# Tuning a minibinder against a Paracoccus DUF2285 protein

The target is a DUF2285 domain-containing protein from Paracoccus, possibly just one domain of it.

Target sequence: MQRLPLIENREPAMAREFQDQPPAGDEPTSYDKEQLTLYLRLLDADRDGAGWQEAFEIIFGIDPSEHPERAEKVFTSHLDRAKWLASSGYLELLIAGRG

Its site is mostly helical, with a hydrophobic patch bordered by charged side chains. The binder, an 86-residue miniprotein, lays its third helix across it.

Starting binder: SLEEIIEMIEEMIEALAKAMENGDGDSEKEAEKADRLLDEADEFVEAAKKKAEDEDDEEMEMIIIMLLFVIMVRIRPFRRRRRRRQ

Predicted complex (target, then binder):
């Protein structure tokens, strides 16, 4: 039926200009740099065992119930990226760059 | 150099992690030590970040910022658990 307005006419109050998925890759990006606080909050919620829907609304500032499949993909992709940055990105920066 | 600063920060993180595991049961003193170590690491990170900005070295700036992220990830559970014990 109608797909307008989607989200494009609303700026996220919490995560300025977050994407549905962080850019993938084997190096940190400028997007990652902008989202570090969000990543920290996602890791906190994951360690606490919080339900993803409540955590999503608090961290992203968006009600997940209208599009729960999209919201879950946003949540899990950013959580996965945060976990990678906390483990793999750290090692890559130390090992690869400065010999 | 910035590489030496990064190595020092890594050693401080490892020492902090060991101190937290090897605590002899005085968790309030261990939490205070962790806070002081975090303050020292924060100073080193801030100085290194400013140096990278002054030299217009975006790659080094990214490395420093990601190290700060890893520090925060490793420290936050200890600080949050201390608050809950009160």
């Amino acid at each position: 039926m109608q797909r307008l307005p989607l989200i494009e006419n609303r700026e996220p109050a919490m995560a300025r200009e977050f994407q549905d998925q962080p850019p993938a890759g084997d190096e940190p990006t400028s997007y990652d740099k902008e989202q570090l606080t969000l990543y920290l909050r996602l890791l906190d919620a994951d360690r606490d065992g919080a339900g993803w829907q409540e955590a999503f609304e608090i961290i992203f500032g968006i009600d997940p119930s209208e599009h729960p499949e999209r919201a879950e993909k946003v949540f899990t992709s950013h959580l996965d990226r945060a976990k990678w940055l906390a483990s793999s990105g750290y090692l890559e920066l130390l090992i690869a760059g400065r010999g | 150099s910035l590489e030496e600063i990064i190595e020092m920060i890594e050693e401080m993180i490892e020492a902090l992690a060991k101190a937290m595991e090897n605590g002899d049961g005085d968790s309030e003193k261990e939490a205070e030590k962790a806070d002081r170590l975090l303050d020292e690491a924060d100073e080193f990170v801030e100085a290194a970040k400013k140096k990278a900005e002054d030299e217009d070295d975006e790659e080094m700036e990214m490395i420093i910022i990601m190290l700060l992220f890893v520090i925060m990830v490793r420290i936050r559970p200890f600080r949050r658990r201390r608050r809950r014990r009160q």

All structures and effects on binding here are a model's predictions, presumably reasonable but never measured.

Each step mutates the best design so far and is compared with it. Mutations carry forward only when the design ranks higher. Mutated residues are the binder's, in its third helix unless noted, and the residues they touch are the target's.

## Step 1

What happens with serine in place of Val70 and leucine in place of Met72? Val70 grazes Leu85, Ala86 and Tyr90, while Met72 rests on Leu40.

Prediction: The ranking is essentially unchanged. Ser70 makes no lasting contact, but there was little to lose, and leucine still covers Leu40.

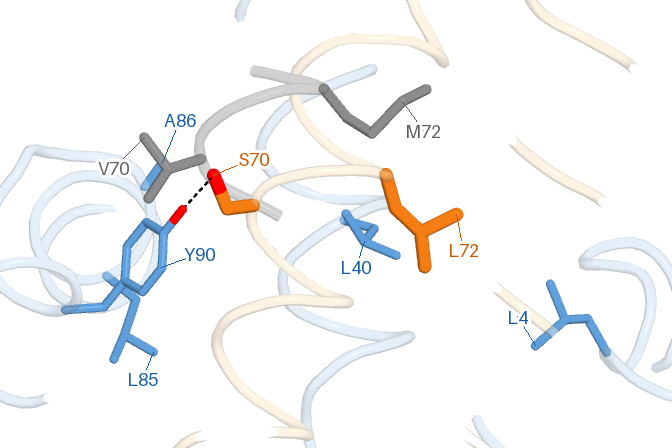
Ser70 and Leu72 with target Leu40, Leu85, Ala86 and Tyr90; old side chains are gray, new ones orange and target residues blue. Dashes in these pictures mark polar contacts in a single prediction; only those that persist from model to model count as bonds in the text.

## Step 2

How does the design fare with aspartate in place of Pro77 and histidine in place of Arg80? Pro77 lies against Arg47; Arg80 forms salt bridges with Asp44 and Asp48.

Prediction: The modelled interface improves, and both mutations are kept. Asp77 forms a salt bridge with Arg47. His80 packs against Arg47 and hydrogen-bonds to its backbone and to Asp48. The pair probably suits this positive target residue better, though their shares cannot be separated.

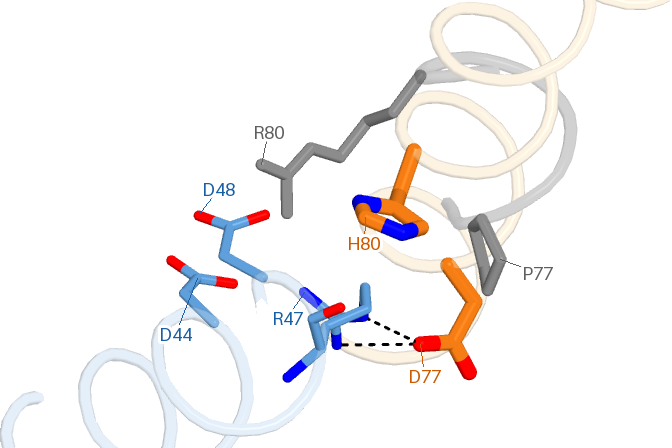
Asp77 and His80 with target Asp44, Arg47 and Asp48.

## Step 3

What about phenylalanine in place of Leu67 and leucine in place of Arg76? Leu67 touches Leu94; Arg76 lies on Leu40 and forms a salt bridge with Asp44.

Prediction: The design ranks lower. Phe67 finds no steady partner, and Leu76 only brushes Leu40 and Asp44. Losing the salt bridge or the packing could explain it.

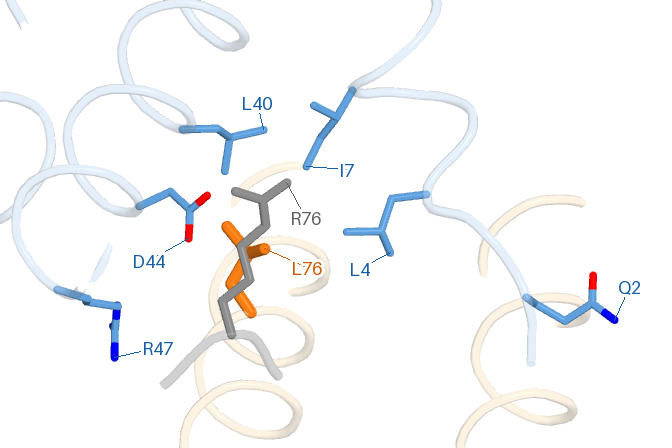
Leu76 with target Leu40, Asp44 and Arg47.

## Step 4

What follows from asparagine in place of Met62 and tyrosine in place of Phe69? Met62 touches Pro28 and Lys33. Phe69 sits among Leu36, Tyr39, Leu40, Leu85 and Ala86.

Prediction: The design is far inferior by the score, with no reliable placement on the target. A hydroxyl may fit poorly in that hydrophobic pocket, but asparagine could also contribute.

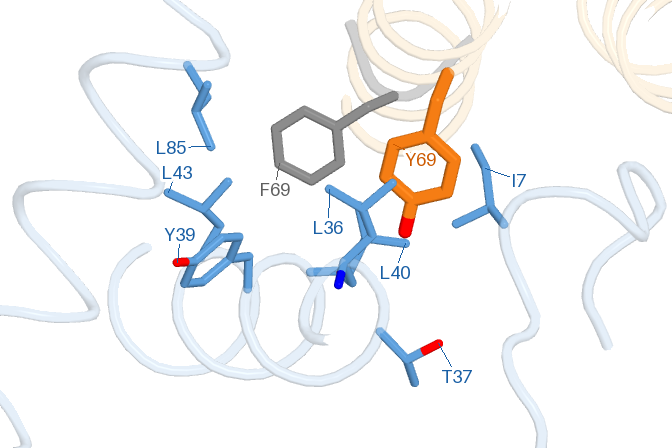
Tyr69, laid onto the earlier pose, with target Leu36, Tyr39, Leu40 and Leu85.

## Step 5

And glutamate in place of Ala41, with alanine in place of Phe69? Ala41, in the second helix, has no steady contact; Phe69 occupies the pocket.

Prediction: Predicted affinity falls sharply, and the binder's position becomes uncertain. Alanine would leave the pocket largely empty, the likelier cause.

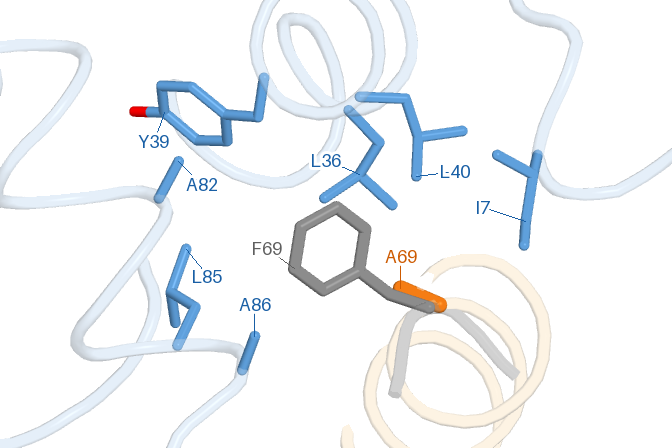
Ala69, laid onto the earlier pose, with target Leu36, Tyr39, Leu40 and Leu85.

## Step 6

What does glutamine in place of Lys49 do? This second-helix lysine has no regular target partner.

Prediction: The design ranks about level. Gln49 touches Leu6 while binder Ile63 loses Arg98, apparently a minor exchange.

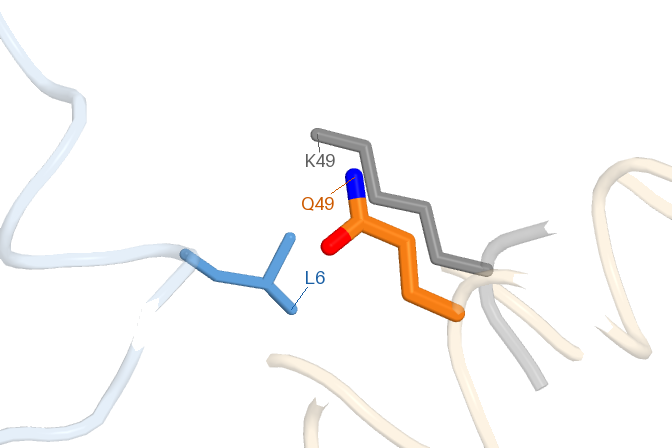
Gln49 with target Leu6.

## Step 7

How about glutamine in place of Glu3, a first-helix residue without steady target contact?

Prediction: The modelled interface holds steady. Gln3 also has no partner, so this charge seems unimportant.

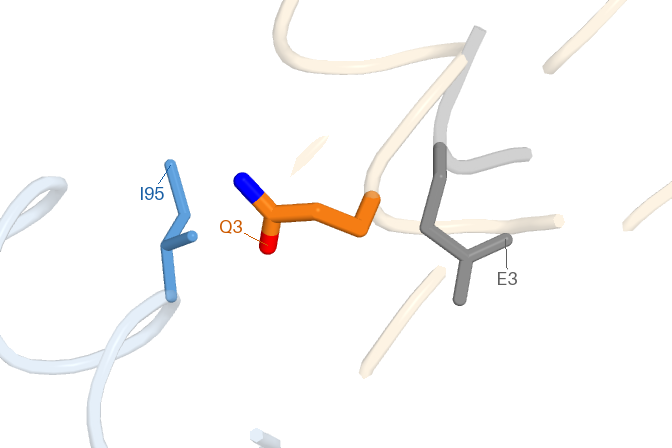
Gln3 with target Ile95, the old binder laid onto the new pose.

## Step 8

What comes of glutamate in place of Arg84, which makes no lasting contact near the binder's end?

Prediction: Predicted affinity stays about the same. Glu84 remains unengaged too, which probably makes the charge reversal harmless.

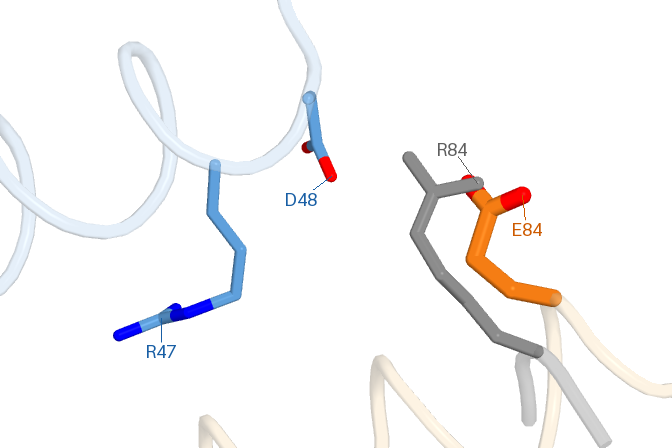
Glu84 with target Arg47 and Asp48.

## Step 9

What happens with arginine in place of Ala17 and threonine in place of Val73? Ala17, in the first helix, has no steady contact; Val73 touches Leu43 and Ala86.

Prediction: The design ranks higher, so both mutations carry forward. Thr73 keeps Ala86, loses Leu43 and gains a backbone hydrogen bond with Arg47. Arg17 stays unengaged, while binder Phe44 reaches Ile95. The new contacts may help, but neither mutation is tested alone.

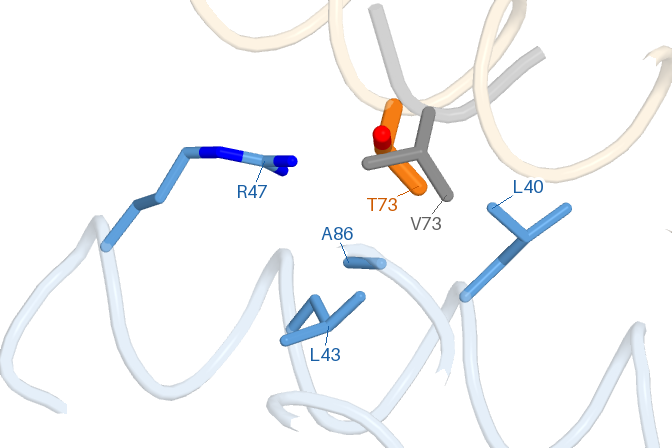
Thr73 with target Leu40, Leu43, Arg47 and Ala86.

## Step 10

What about arginine in place of Glu59 and valine in place of Phe69? Glu59 forms a salt bridge with Arg98, and Phe69 fills the hydrophobic pocket.

Prediction: The modelled interface deteriorates severely, leaving no trustworthy pose. Arginine would face a like charge, and valine is probably too small for the pocket.

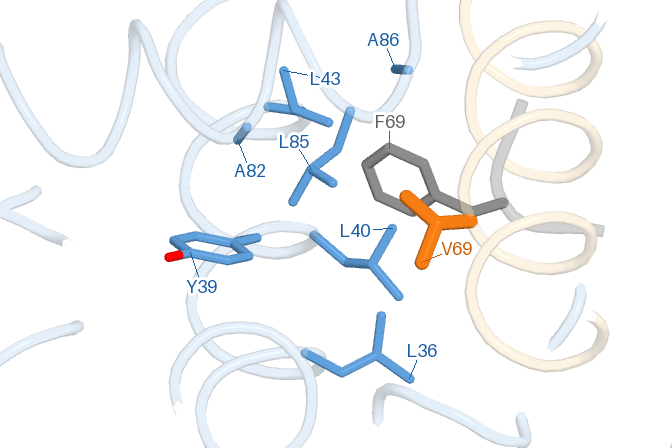
Val69 with target Leu36, Tyr39, Leu40 and Leu85.

## Step 11

What does leucine in place of Met66 do? Methionine spans Pro28, Lys33, Leu36, Tyr90 and Leu91.

Prediction: The mutation is predicted to weaken binding. Leu66 keeps only Pro28, and binder Met62 and Val70 also lose packing. A shorter, branched side chain apparently cannot match methionine's flexible reach.

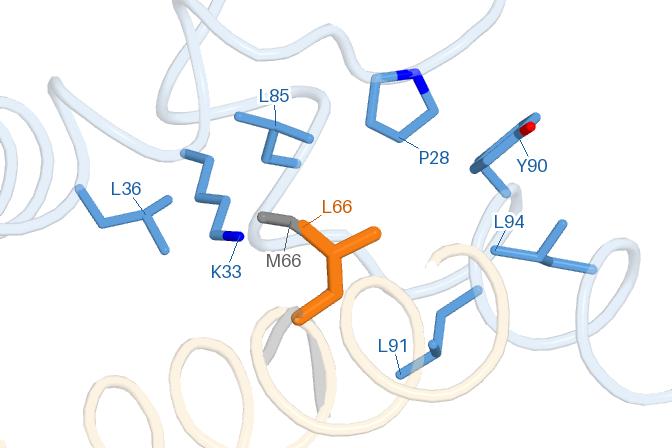
Leu66 with target Pro28, Lys33, Leu36, Tyr90 and Leu91.

## Step 12

How do glycine in place of Glu59 and asparagine in place of Arg74 fare? Glu59 pairs with Arg98; Arg74 hydrogen-bonds to the backbone of Ala86.

Prediction: The design ranks lower. Neither replacement holds a contact, and binder Asp57 also loses its salt bridge with Arg98. These lost polar links are plausible causes, and glycine may loosen the helix.

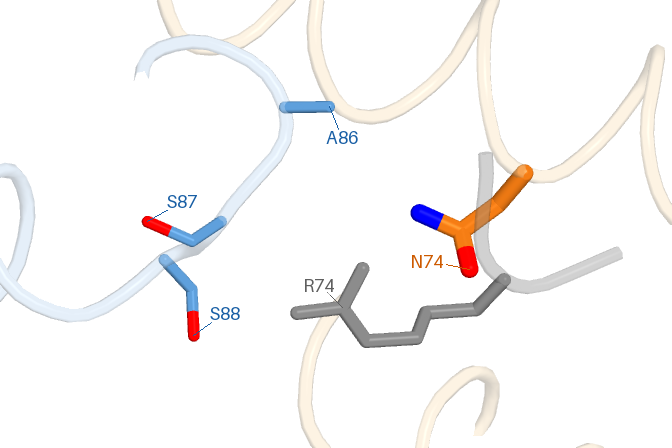
Asn74 with target Ala86, Ser87 and Ser88.

## Step 13

What follows from glutamine in place of Glu40 and tyrosine in place of Arg74? Glu40, in the second helix, touches the like-charged Glu92; Arg74 bonds to Ala86's backbone.

Prediction: Predicted affinity falls. The binder shifts, and neither new residue engages the target. Any relief from repulsion seems outweighed, perhaps by losing arginine's hydrogen bond.

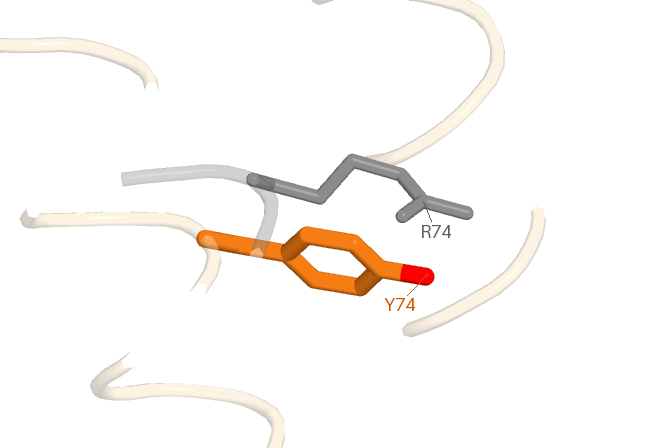
Tyr74, the old binder laid onto the new pose, with no target residue close enough to draw.

## Step 14

And isoleucine in place of Glu61, with glutamine in place of His80? Glu61 skims Lys33; His80 packs against Arg47 and bonds to its backbone.

Prediction: The design is inferior by the score. The pose moves and Ile61 has no partner, yet Gln80 hydrogen-bonds to Arg47, Asp48 and Asp44's backbone. The contacts do not readily explain the decline.

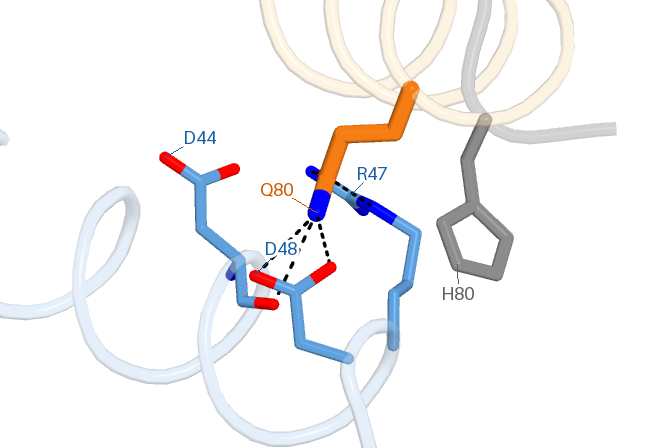
Gln80 with target Asp44, Arg47 and Asp48.

## Step 15

What happens with arginine in place of Glu61, which only skims Lys33?

Prediction: The design ranks far lower, and the model cannot place it with confidence. Repulsion from Lys33 is a plausible cause: charge can matter even where contact is light.

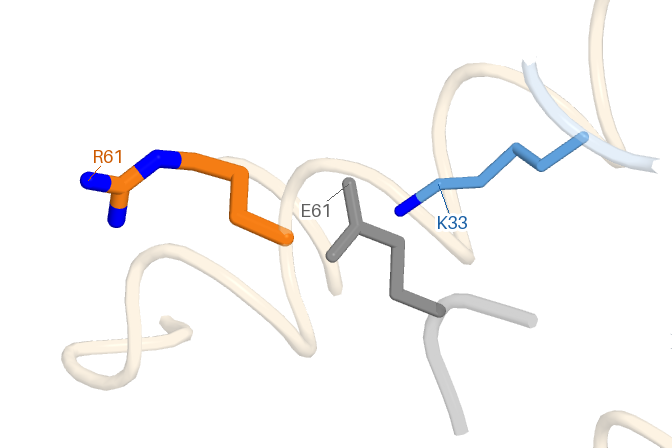
Arg61, laid onto the earlier pose, with target Lys33.

## Step 16

How about histidine in place of Leu67, which now lies against Leu91 and Ile95?

Prediction: Predicted affinity rises, and the mutation is kept. His67 retains only Ile95, while binder Met66 gains Asp32 and binder His80 packs against Asp48. Binder Glu40 and Lys51 no longer sit near like charges. Better seating may be responsible, though those repulsions also vanish in step 14 without a net benefit.

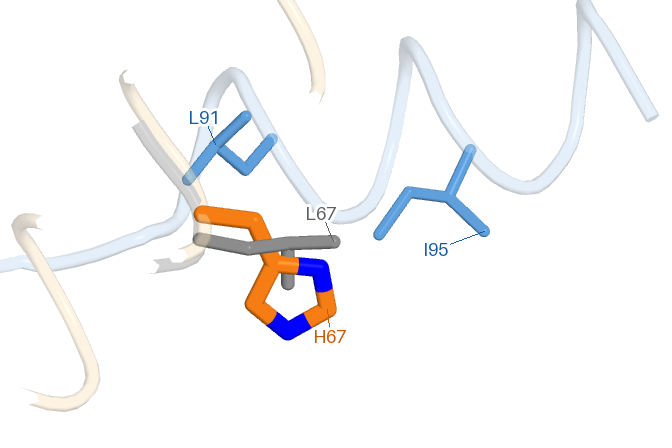
His67 with target Leu91 and Ile95.

## Step 17

What comes of leucine in place of Met66 and serine in place of Val70? Met66 reaches from Pro28 to Leu91; Val70 now packs against Ala86 and Leu91.

Prediction: The modelled interface deteriorates. Leu66 keeps just Pro28 and Tyr90, and Ser70 hydrogen-bonds to Ser88. That bond probably cannot repay the lost packing.

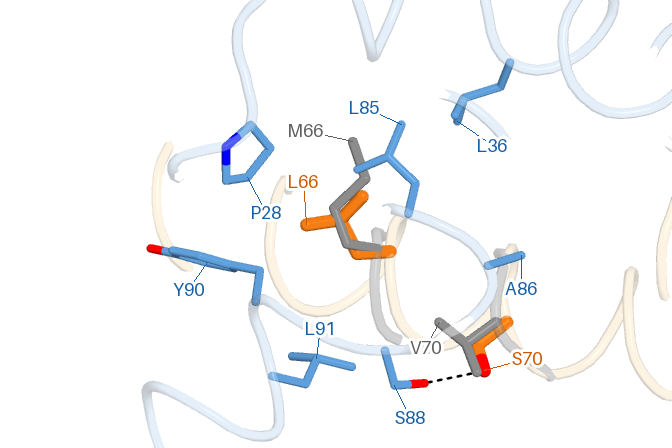
Leu66 and Ser70 with target Pro28, Ala86, Ser88, Tyr90 and Leu91.

## Step 18

What about leucine in place of Met66 and lysine in place of Arg76? Met66 has the same broad reach; Arg76 touches Leu40 and pairs with Asp44, close to Arg47.

Prediction: The pair is predicted to weaken binding greatly, and no dependable pose emerges. Leucine alone costs less in step 11, on an earlier design, so the two mutations may compound.

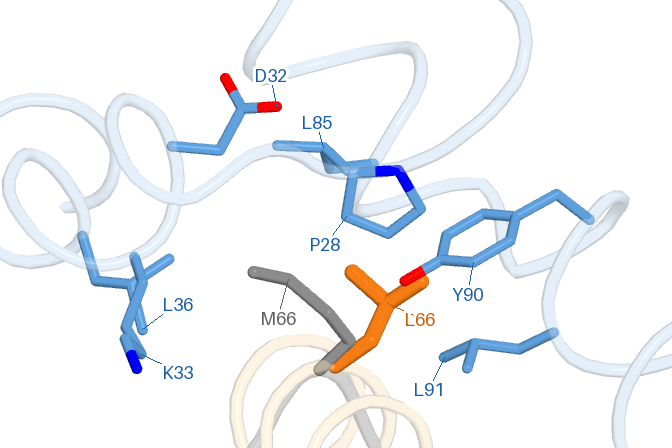
Leu66, laid onto the earlier pose, with target Pro28, Leu36, Tyr90 and Leu91.

## Step 19

What follows from isoleucine in place of Glu53 and lysine in place of Arg76? Glu53, in the second helix, has no steady contact; Arg76 engages Leu40 and Asp44.

Prediction: The design ranks lower. Ile53 stays unengaged and Lys76 preserves the salt bridge, but binder His80 loses Asp48. Lysine may disturb this polar cluster, although isoleucine could share the blame.

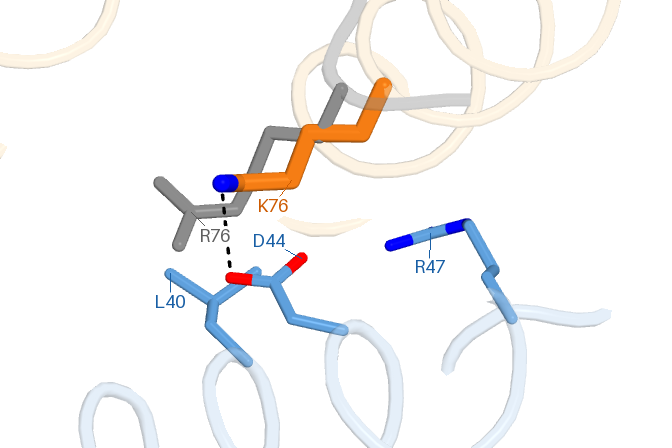
Lys76 with target Leu40, Asp44 and Arg47.

## What this target wants from a binder

The best design overall comes from step 16 and carries Arg17, His67, Thr73, Asp77 and His80. It ranks far higher than the start, with a confidently predicted interface.

Final binder: SLEEIIEMIEEMIEALRKAMENGDGDSEKEAEKADRLLDEADEFVEAAKKKAEDEDDEEMEMIIIMHLFVIMTRIRDFRHRRRRRQ

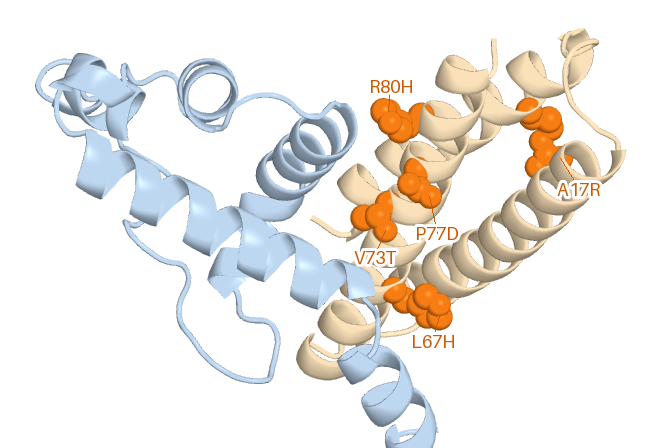
The final complex, target pale blue and binder pale orange, with side chains that differ from the start as orange spheres.

The predictions favor a hydrophobic center on the binder's third helix. Phe69 fills the pocket lined by target Leu36, Tyr39, Leu40, Leu85 and Ala86, and flexible Met66 spans target Pro28 to Leu91. Binder Met62, Val70 and Met72 add packing, and histidine suits position 67 beside target Ile95.

Around that center, they favor matched polar groups: binder Glu59 for target Arg98, Arg76 for target Asp44, Asp77 for target Arg47, and His80 for target Arg47 and Asp48. Binder Thr73 offers a small polar side chain beside target Ala86, and Arg74 appears worth retaining.

They disfavor leucine at 66 and arginine at 61, near target Lys33. Every replacement of Phe69, Glu59, Arg74 or Arg76 also ranks lower, though always alongside another mutation. The mutations tried at peripheral positions 3, 49 and 84 make little predicted difference.